The target was a DNA-binding transcriptional regulator of the XRE family from Actinoplanes, possibly a single domain of it. Its binding site spanned helices and neighbouring loops, mixing nonpolar side chains with charged ones.

Target sequence: MTDTAPPHRQVTGDVDGQLIRKLRVEQGFTAATLARKAKPASLQHICDIERGRRKPSPVLLSRIAKALNTTSADLMRTPEAAGVNR

The binder was a nanobody of 126 residues, numbered sequentially along its chain.

Starting sequence: QVQLVESGGGLVQAGGSLRLSCAVSGRTSSIKNMGWFRQAPGKEREFVATIIVSYDLALYADSVKGRFTISRDTAKNMVFLQMNSLKIEDTALYYCAVRLANSRIGMYQPEAYAYWGQGTQVTVSS

Co-folded model of the target and the binder:
Amino acid sequence: MTDTAPPHRQVTGDVDGQLIRKLRVEQGFTAATLARKAKPASLQHICDIERGRRKPSPVLLSRIAKALNTTSADLMRTPEAAGVNR
Amino acid sequence: QVQLVESGGGLVQAGGSLRLSCAVSGRTSSIKNMGWFRQAPGKEREFVATIIVSYDLALYADSVKGRFTISRDTAKNMVFLQMNSLKIEDTALYYCAVRLANSRIGMYQPEAYAYWGQGTQVTVSS
Repeated sequence: MTDTAPPHRQVTGDVDGQLIRKLRVEQGFTAATLARKAKPASLQHICDIERGRRKPSPVLLSRIAKALNTTSADLMRTPEAAGVNR
Repeated sequence: QVQLVESGGGLVQAGGSLRLSCAVSGRTSSIKNMGWFRQAPGKEREFVATIIVSYDLALYADSVKGRFTISRDTAKNMVFLQMNSLKIEDTALYYCAVRLANSRIGMYQPEAYAYWGQGTQVTVSS
């Protein structure tokens, strides 16, 4: 998978920030609560990820996924490469 | 193990509506997603919509957002795709698909889905 988005620090495939927000809201979390659960993430960092302005690192994405009771694979719109393992 | 039967396809004029249905039977306890994909001639199968079963949460491809609605009837093991404001570019073979809890591939990828229906043709004319 190739990401053609504007220059951000790119470490994984195309992360679905809108899905992150939807799952957070579904579970009753504020963005601040998700930031605390996904340490180390600031509230602004979570907000930027949800809006698609920043890409989380693989480690942060994993922590976000765990906090949301899902997997990193589910939070990506496109896979990084064929056969991505979890 | 899981069988899927689509219905509701057909010929419709641009701007029209169509409702697709998918009957899901067999061992349904491990299903994580129920979704719809489509394939136009000469193109790869593409994601249209899915429901995350545990949250009853619907997700859509950007190209259909606001026009299509995925829903399900839990008691009858049915999943539906209401397609409104149809465009010529929506013409495709539409597949119902089921993703199991053991899938290691994300839900937007057709490879994540273990079971597929035979497809139902939707043709939108001008």

At the outset, the binder's CDR2 loop lay against the target's helical residues L19, K22, L23 and E26, while CDR3 reached D16, D74, M76, R77 and P79. Salt bridges joined binder K32 and R99 to target D74, and binder D62 to target R77. All complexes described here were modelled, and all binding outcomes are predictions drawn from them. Each trial altered the incumbent, the best design up to that point.

## Trial 1

Y55R in CDR2 and S103T in CDR3 together made predicted binding much stronger. The tyrosine had rested on the target's L23 and E26, hydrogen bonding to Q27 and the L68 backbone. Arginine gave up Q27 but kept the rest, adding a salt bridge to E26 and a hydrogen bond to the N69 backbone. Its long stem and positive tip plausibly suited a leucine flanked by an acid and backbone carbonyls.

Position 103 had no lasting contact in either form. Binder K32 lost its bridge to D74 and M107 its contact with L19, yet this pair became the incumbent.

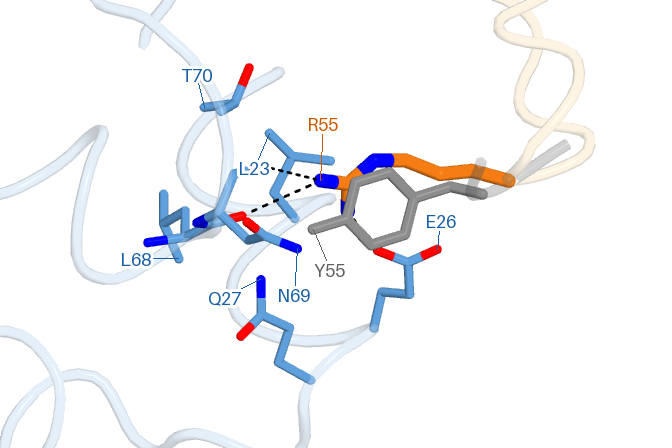
Y55R beside target L23, E26, Q27, L68 and N69, with the old side chain gray, the new one orange and target residues blue. In every panel, a dashed line is a polar contact in that particular model; some don't hold up in repeat predictions, and the text doesn't count them.

## Trial 2

With R55G and the CDR3 substitution R99Q, predicted affinity fell steeply. The variant could not be placed reliably on the target. The two arginines had paired with the target's E26 and D74, and neither replacement was charged, so the likely cause was the removal of anchors from both loops. The incumbent stayed.

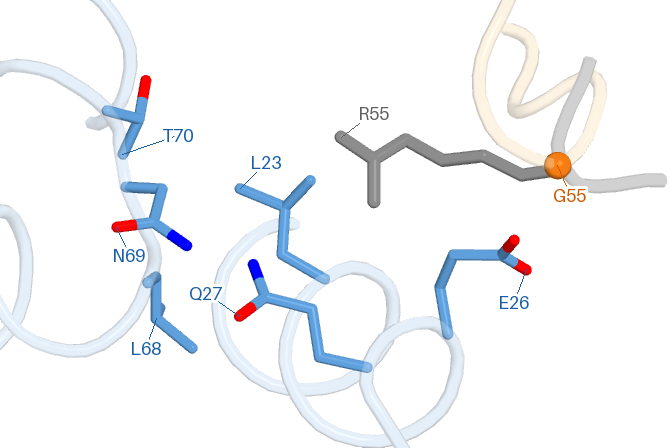
R55G with target L23, E26, L68 and N69.

## Trial 3

R55I, paired with Q109W in CDR3, greatly weakened the modelled interaction. Isoleucine retained only packing against the target's E26, having no polar tip for a salt bridge or hydrogen bonds. Tryptophan still lay on target P79 but lacked glutamine's bond to the R77 backbone. The binder shifted, bringing its N102 against target T71, which apparently did not compensate. Neither substitution was kept.

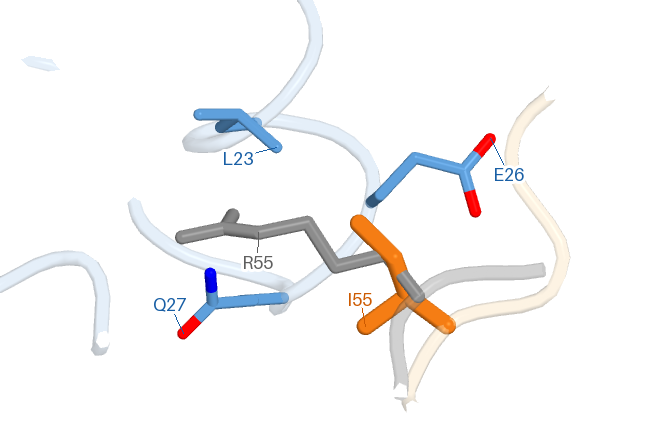
R55I near target L23, E26 and Q27, with the old binder laid onto the new pose.

## Trial 4

The CDR3 substitutions G106Y and Y108F were predicted to be severely damaging. No dependable binding pose emerged, and the pair was dropped. Glycine had only grazed the target's A73 and D74, where a ring may have lacked room. Phenylalanine, meanwhile, could not reproduce the tyrosine's hydrogen bond to target D16. This trial alone could not apportion the loss.

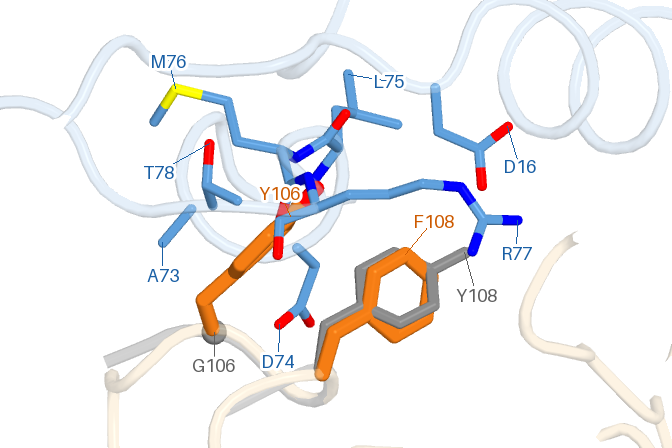
G106Y and Y108F near target D16, A73, D74, M76 and R77, with the variant laid onto the earlier pose.

## Trial 5

For R55Y with Q109T, predicted affinity was far lower. The restored tyrosine lay against the target's L23, E26 and Q27 and bonded to Q27 and the L68 backbone, but offered no salt bridge. The shorter threonine held neither R77 nor P79 of the target. In a shifted pose, binder Y108 gained packing with T78 but lost its bond to D16, and binder Y60 lost its backbone bond to R77. The incumbent was retained.

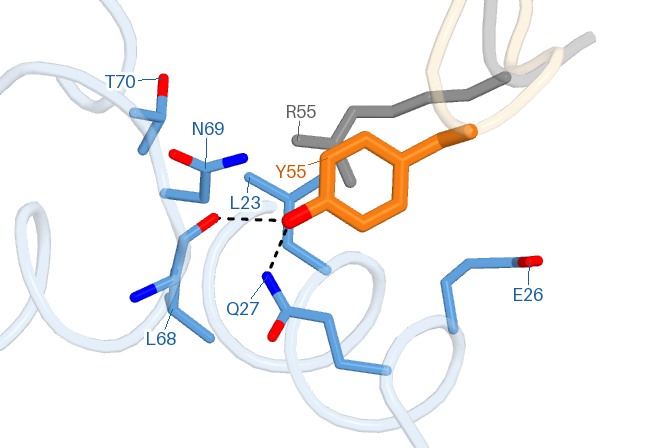
R55Y among target L23, E26, Q27, L68 and N69.

## Trial 6

Predicted affinity rose when L59V in CDR2 was combined with Y108F. Leucine had packed against the target's L19, whereas the smaller valine only brushed L19 and D16. Phenylalanine gave up the tyrosine's contacts with D16 and settled against L19, while staying on M76 and R77. The two changes may have cooperated, with a nonpolar ring covering the leucine that position 59 had largely released.

Both entered the incumbent. Since Y108F was accommodated here, G106Y became the likelier source of the loss in trial 4.

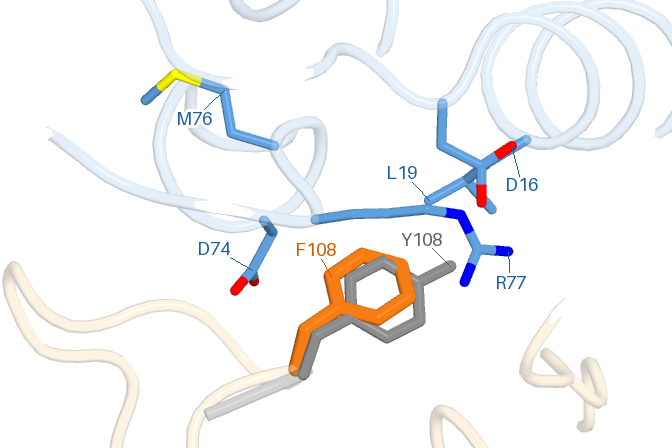
Y108F beside target D16, L19, M76 and R77.

## Trial 7

R55K and Q109D left predicted binding much weaker. The modelled complex was too uncertain to yield contacts. Lysine preserved the charge but lacked arginine's broad, forked tip, which may have been needed to reach the target's E26, L68 and N69 together. Aspartate was shorter than glutamine and could not donate a hydrogen bond to the target's R77 backbone. Both were discarded.

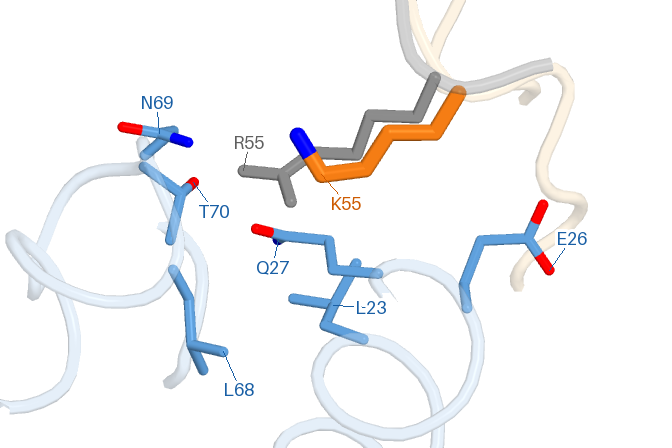
R55K with target L23, E26, L68 and N69.

## Trial 8

L57M in CDR2 and I105H in CDR3 strengthened the modelled interaction. The leucine had by now only a glancing contact with the target's L23, but methionine lay along K22, L23 and E26. Its flexible, unbranched chain probably fitted the nonpolar stems of these helical side chains. Binder R55 stopped packing against E26 while keeping the salt bridge.

Position 105 skimmed target A73 before and after, so the contacts pointed to methionine, although its effect was not isolated. Both substitutions were carried forward.

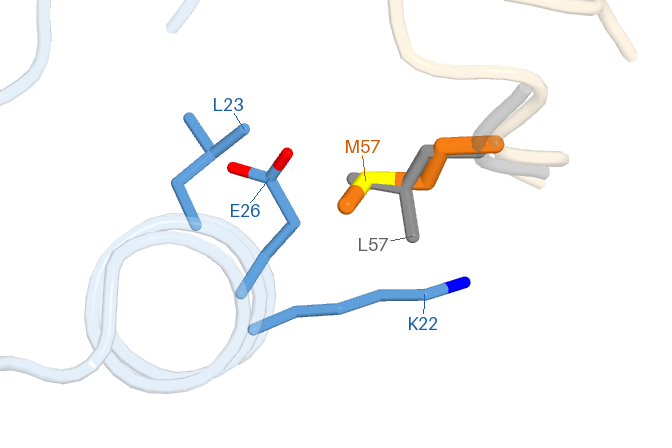
L57M against target K22, L23 and E26.

## Trial 9

S29F in CDR1 and D56N in CDR2 were predicted to be tolerated, with little change in affinity. Neither position engaged the target consistently before or after, so the added ring and the removed charge apparently had nothing to act on. The incumbent remained.

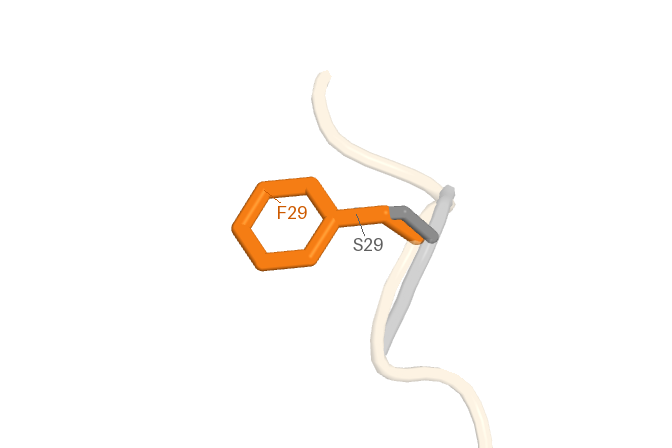
S29F, with the old binder laid onto the new pose and no target residue close enough to draw.

## Trial 10

Combining S29F with T103S left predicted affinity about the same. Both positions again lacked stable contact with the target, and neither change was adopted. The apparent indifference to restoring serine suggested that Y55R had supplied most of the gain in trial 1.

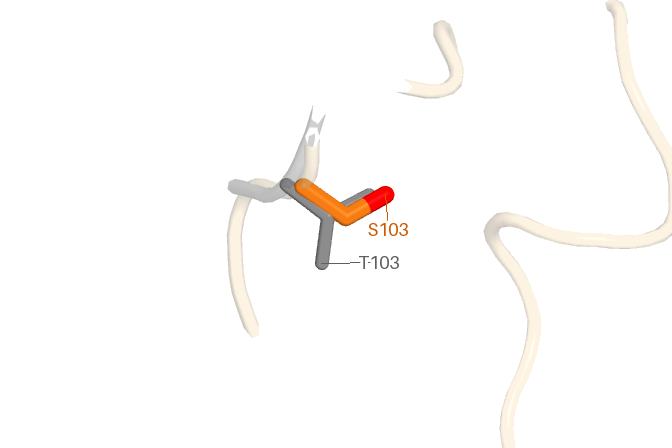
T103S, with no target residue near enough to appear.

## Trial 11

When R55Y was joined by R104K in CDR3, predicted affinity fell sharply. Tyrosine covered the target's L23, E26 and Q27 and bonded to Q27, but the salt bridge and the bonds to L68 and N69 disappeared. The pose moved: binder N102 met target T71, M57 left E26, and A58 and Q109 lost their hydrogen bonds to K22 and R77.

Position 104 kept both its charge and its faint contact with target A73, which made the loss of R55 the more plausible cause. The variant was set aside.

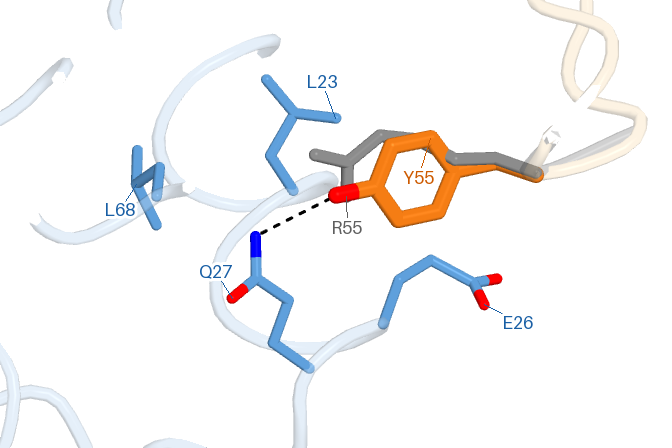
R55Y near target L23, E26, Q27 and L68, with the old binder laid onto the new pose.

## Trial 12

N102Y and F108Y, both in CDR3, made no appreciable difference to predicted binding. Position 102 stayed peripheral, just brushing the target's D74. Tyrosine at 108 regained the hydrogen bond and packing with target D16 in exchange for L19, while binder Y60 and Q109 lost their bonds to R77. Either ring thus seemed workable against the target's M76 and R77. The incumbent kept phenylalanine.

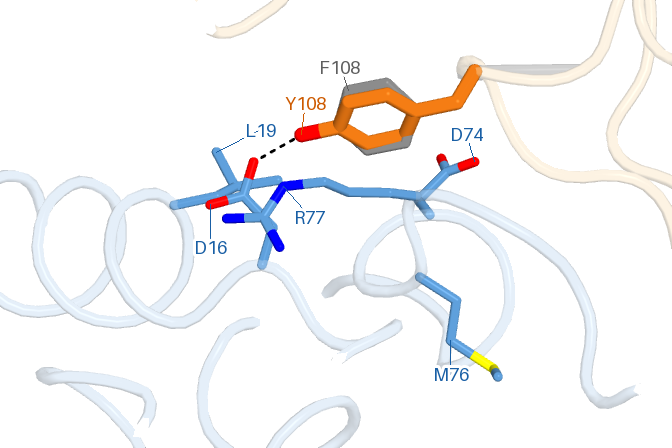
F108Y beside target D16, L19, M76 and R77.

## Trial 13

Introducing R99P and F108E made the modelled interaction far weaker. No convincing arrangement of the complex was found, and the pair was rejected. Proline could not pair with the target's D74 and may have distorted CDR3. Glutamate replaced a ring that had covered target L19 and M76 with a charge, probably unwelcome on that nonpolar patch and near D16.

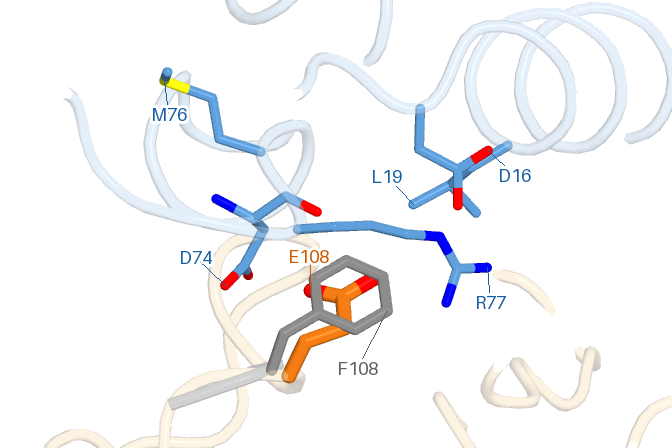
F108E near target D16, L19, M76 and R77, with the variant laid onto the earlier pose.

## Trial 14

Predicted affinity was much lower with the CDR3 pair R104D and M107I. The binder's position became uncertain, and the incumbent stood. Methionine had lain against the target's L19 and D74, with its backbone bonded to D74, an arrangement that branched isoleucine may have disturbed. R104 had made little contact, but reversing its charge could have discouraged the loop's approach to that same acid.

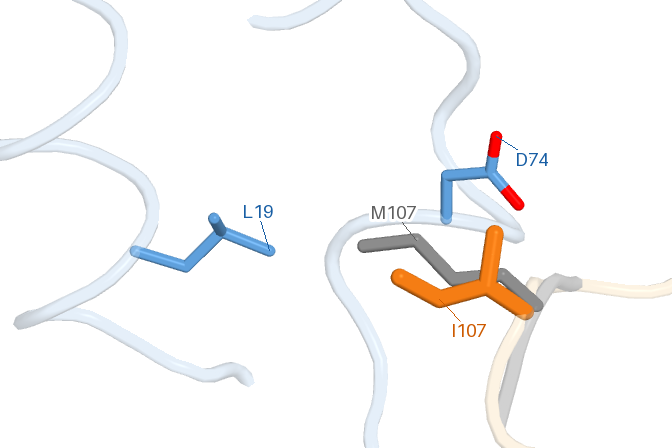
M107I near target L19 and D74, with the variant laid onto the earlier pose.

## Trial 15

R55Q together with Q109L was predicted to be highly damaging. Modelling gave no trustworthy pose. Glutamine at 55 could donate hydrogen bonds but could not form a salt bridge with the target's E26. Leucine at 109 might have suited target P79, yet had no polar group for the R77 backbone. Neither was retained.

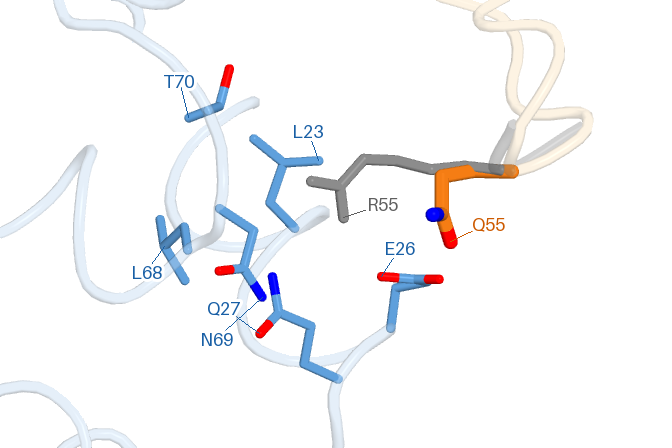
R55Q near target L23, E26, L68 and N69, with the variant laid onto the earlier pose.

## Trial 16

After R55D and R99K, predicted binding was far weaker. The complex was again poorly defined, and the incumbent was unchanged. Aspartate would have faced the target's E26 with a like charge, a probable source of repulsion. Lysine could in principle still pair with target D74, but its own effect was obscured.

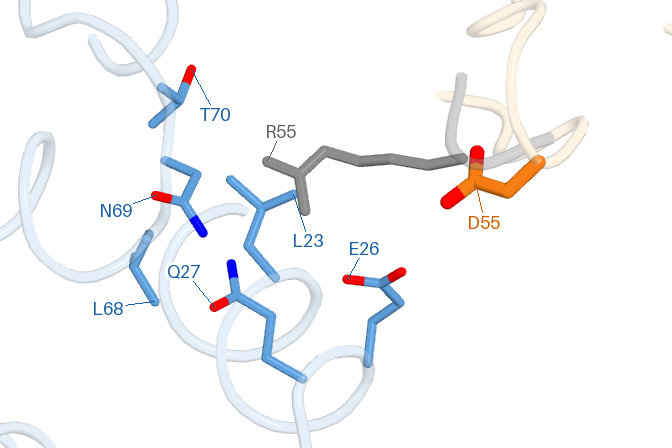
R55D near target L23, E26, L68 and N69, with the variant laid onto the earlier pose.

## Trial 17

A58P in CDR2, accompanied by R99K, brought a large fall in predicted affinity. The binder could not be located with any certainty, so both were dropped. Alanine had bonded to the target's K22 through its backbone, and proline, which constrains the backbone and lacks its amide hydrogen, may have disrupted that geometry. Lysine may also have matched target D74 less well than arginine.

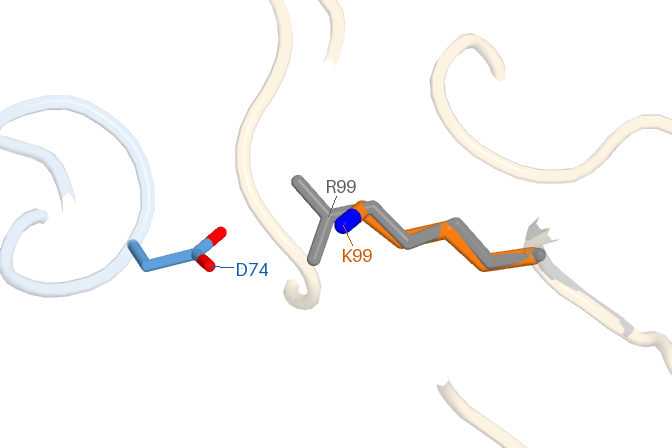
R99K near target D74, with the variant laid onto the earlier pose.

## Trial 18

The modelled interaction weakened greatly with R55H and A58R. Histidine, shorter and usually neutral, kept only a packing contact with the target's E26. Arginine at 58 lost the backbone bond and merely skirted target K22, another positive residue. Farther away, binder D62 and Q109 lost their salt bridge and hydrogen bond to target R77. The pair was not adopted.

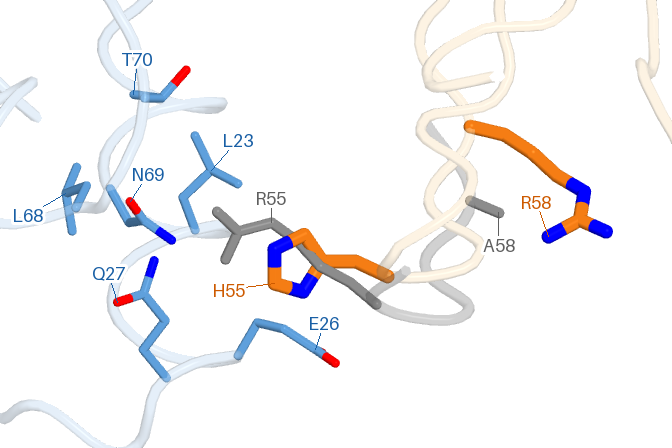
R55H and A58R with target L23, E26, Q27, L68 and N69.

## Trial 19

A58S and G106M lowered predicted affinity markedly. No credible pose remained, and the incumbent was kept. Serine was a modest change that could in principle have preserved the backbone bond to the target's K22. Methionine, like tyrosine in trial 4, added bulk beside target A73 and D74, hinting that CDR3 needed glycine's small size or flexibility there.

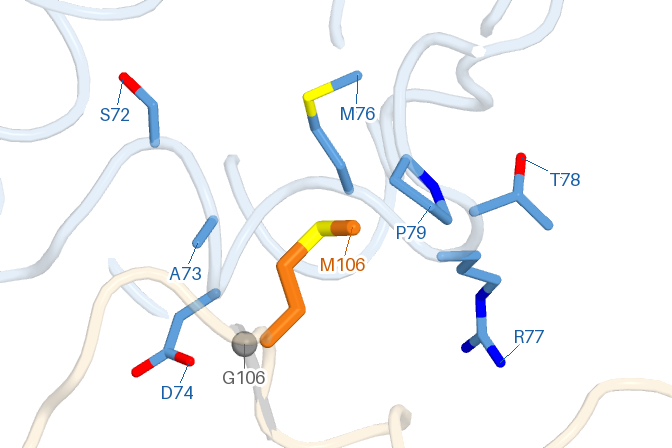
G106M near target A73, D74, M76 and R77, with the variant laid onto the earlier pose.

## The resulting design

The best design overall came from trial 8 and carried Y55R, L57M, L59V, S103T, I105H and Y108F. Its predicted binding was much stronger than that of the starting nanobody, and its interface was modelled with confidence.

Final sequence: QVQLVESGGGLVQAGGSLRLSCAVSGRTSSIKNMGWFRQAPGKEREFVATIIVSRDMAVYADSVKGRFTISRDTAKNMVFLQMNSLKIEDTALYYCAVRLANTRHGMFQPEAYAYWGQGTQVTVSS

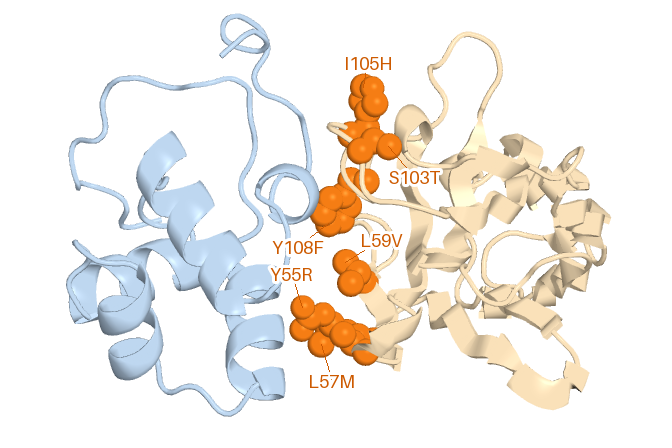
The whole final complex, with the target pale blue, the binder pale orange and side chains that differ from the start as orange spheres.

## What the target asked of a binder

On the helical side, the predictions favored arginine at binder position 55, lying on target L23, pairing with E26 and bonding to the L68 and N69 backbone. Next to it they favored flexible, nonpolar M57 along target K22, L23 and E26, and A58 with its backbone bonded to K22.

Toward the target's loops, the preferred binder offered positive R99 to D74, M107 to L19 and D74, and an aromatic ring at 108 to M76 and R77, with phenylalanine accompanied by a small V59. Polar Q109 held the target's R77 backbone and rested on P79. The framework also took part, with Y60 and D62 engaging target R77, and K65 bonding to target Q18 despite lying near R77's like charge.

The predictions argued against replacing binder R55, R99 or Q109, adding bulk at 106, changing A58 or M107, and placing acids at 55, 104, 108 or 109. Because substitutions came in pairs, these cautions remained inferences, best supported at position 55. Changes at binder positions 29, 56, 102 and 103, which had little or no contact with the target, appeared tolerated but offered no evident gain.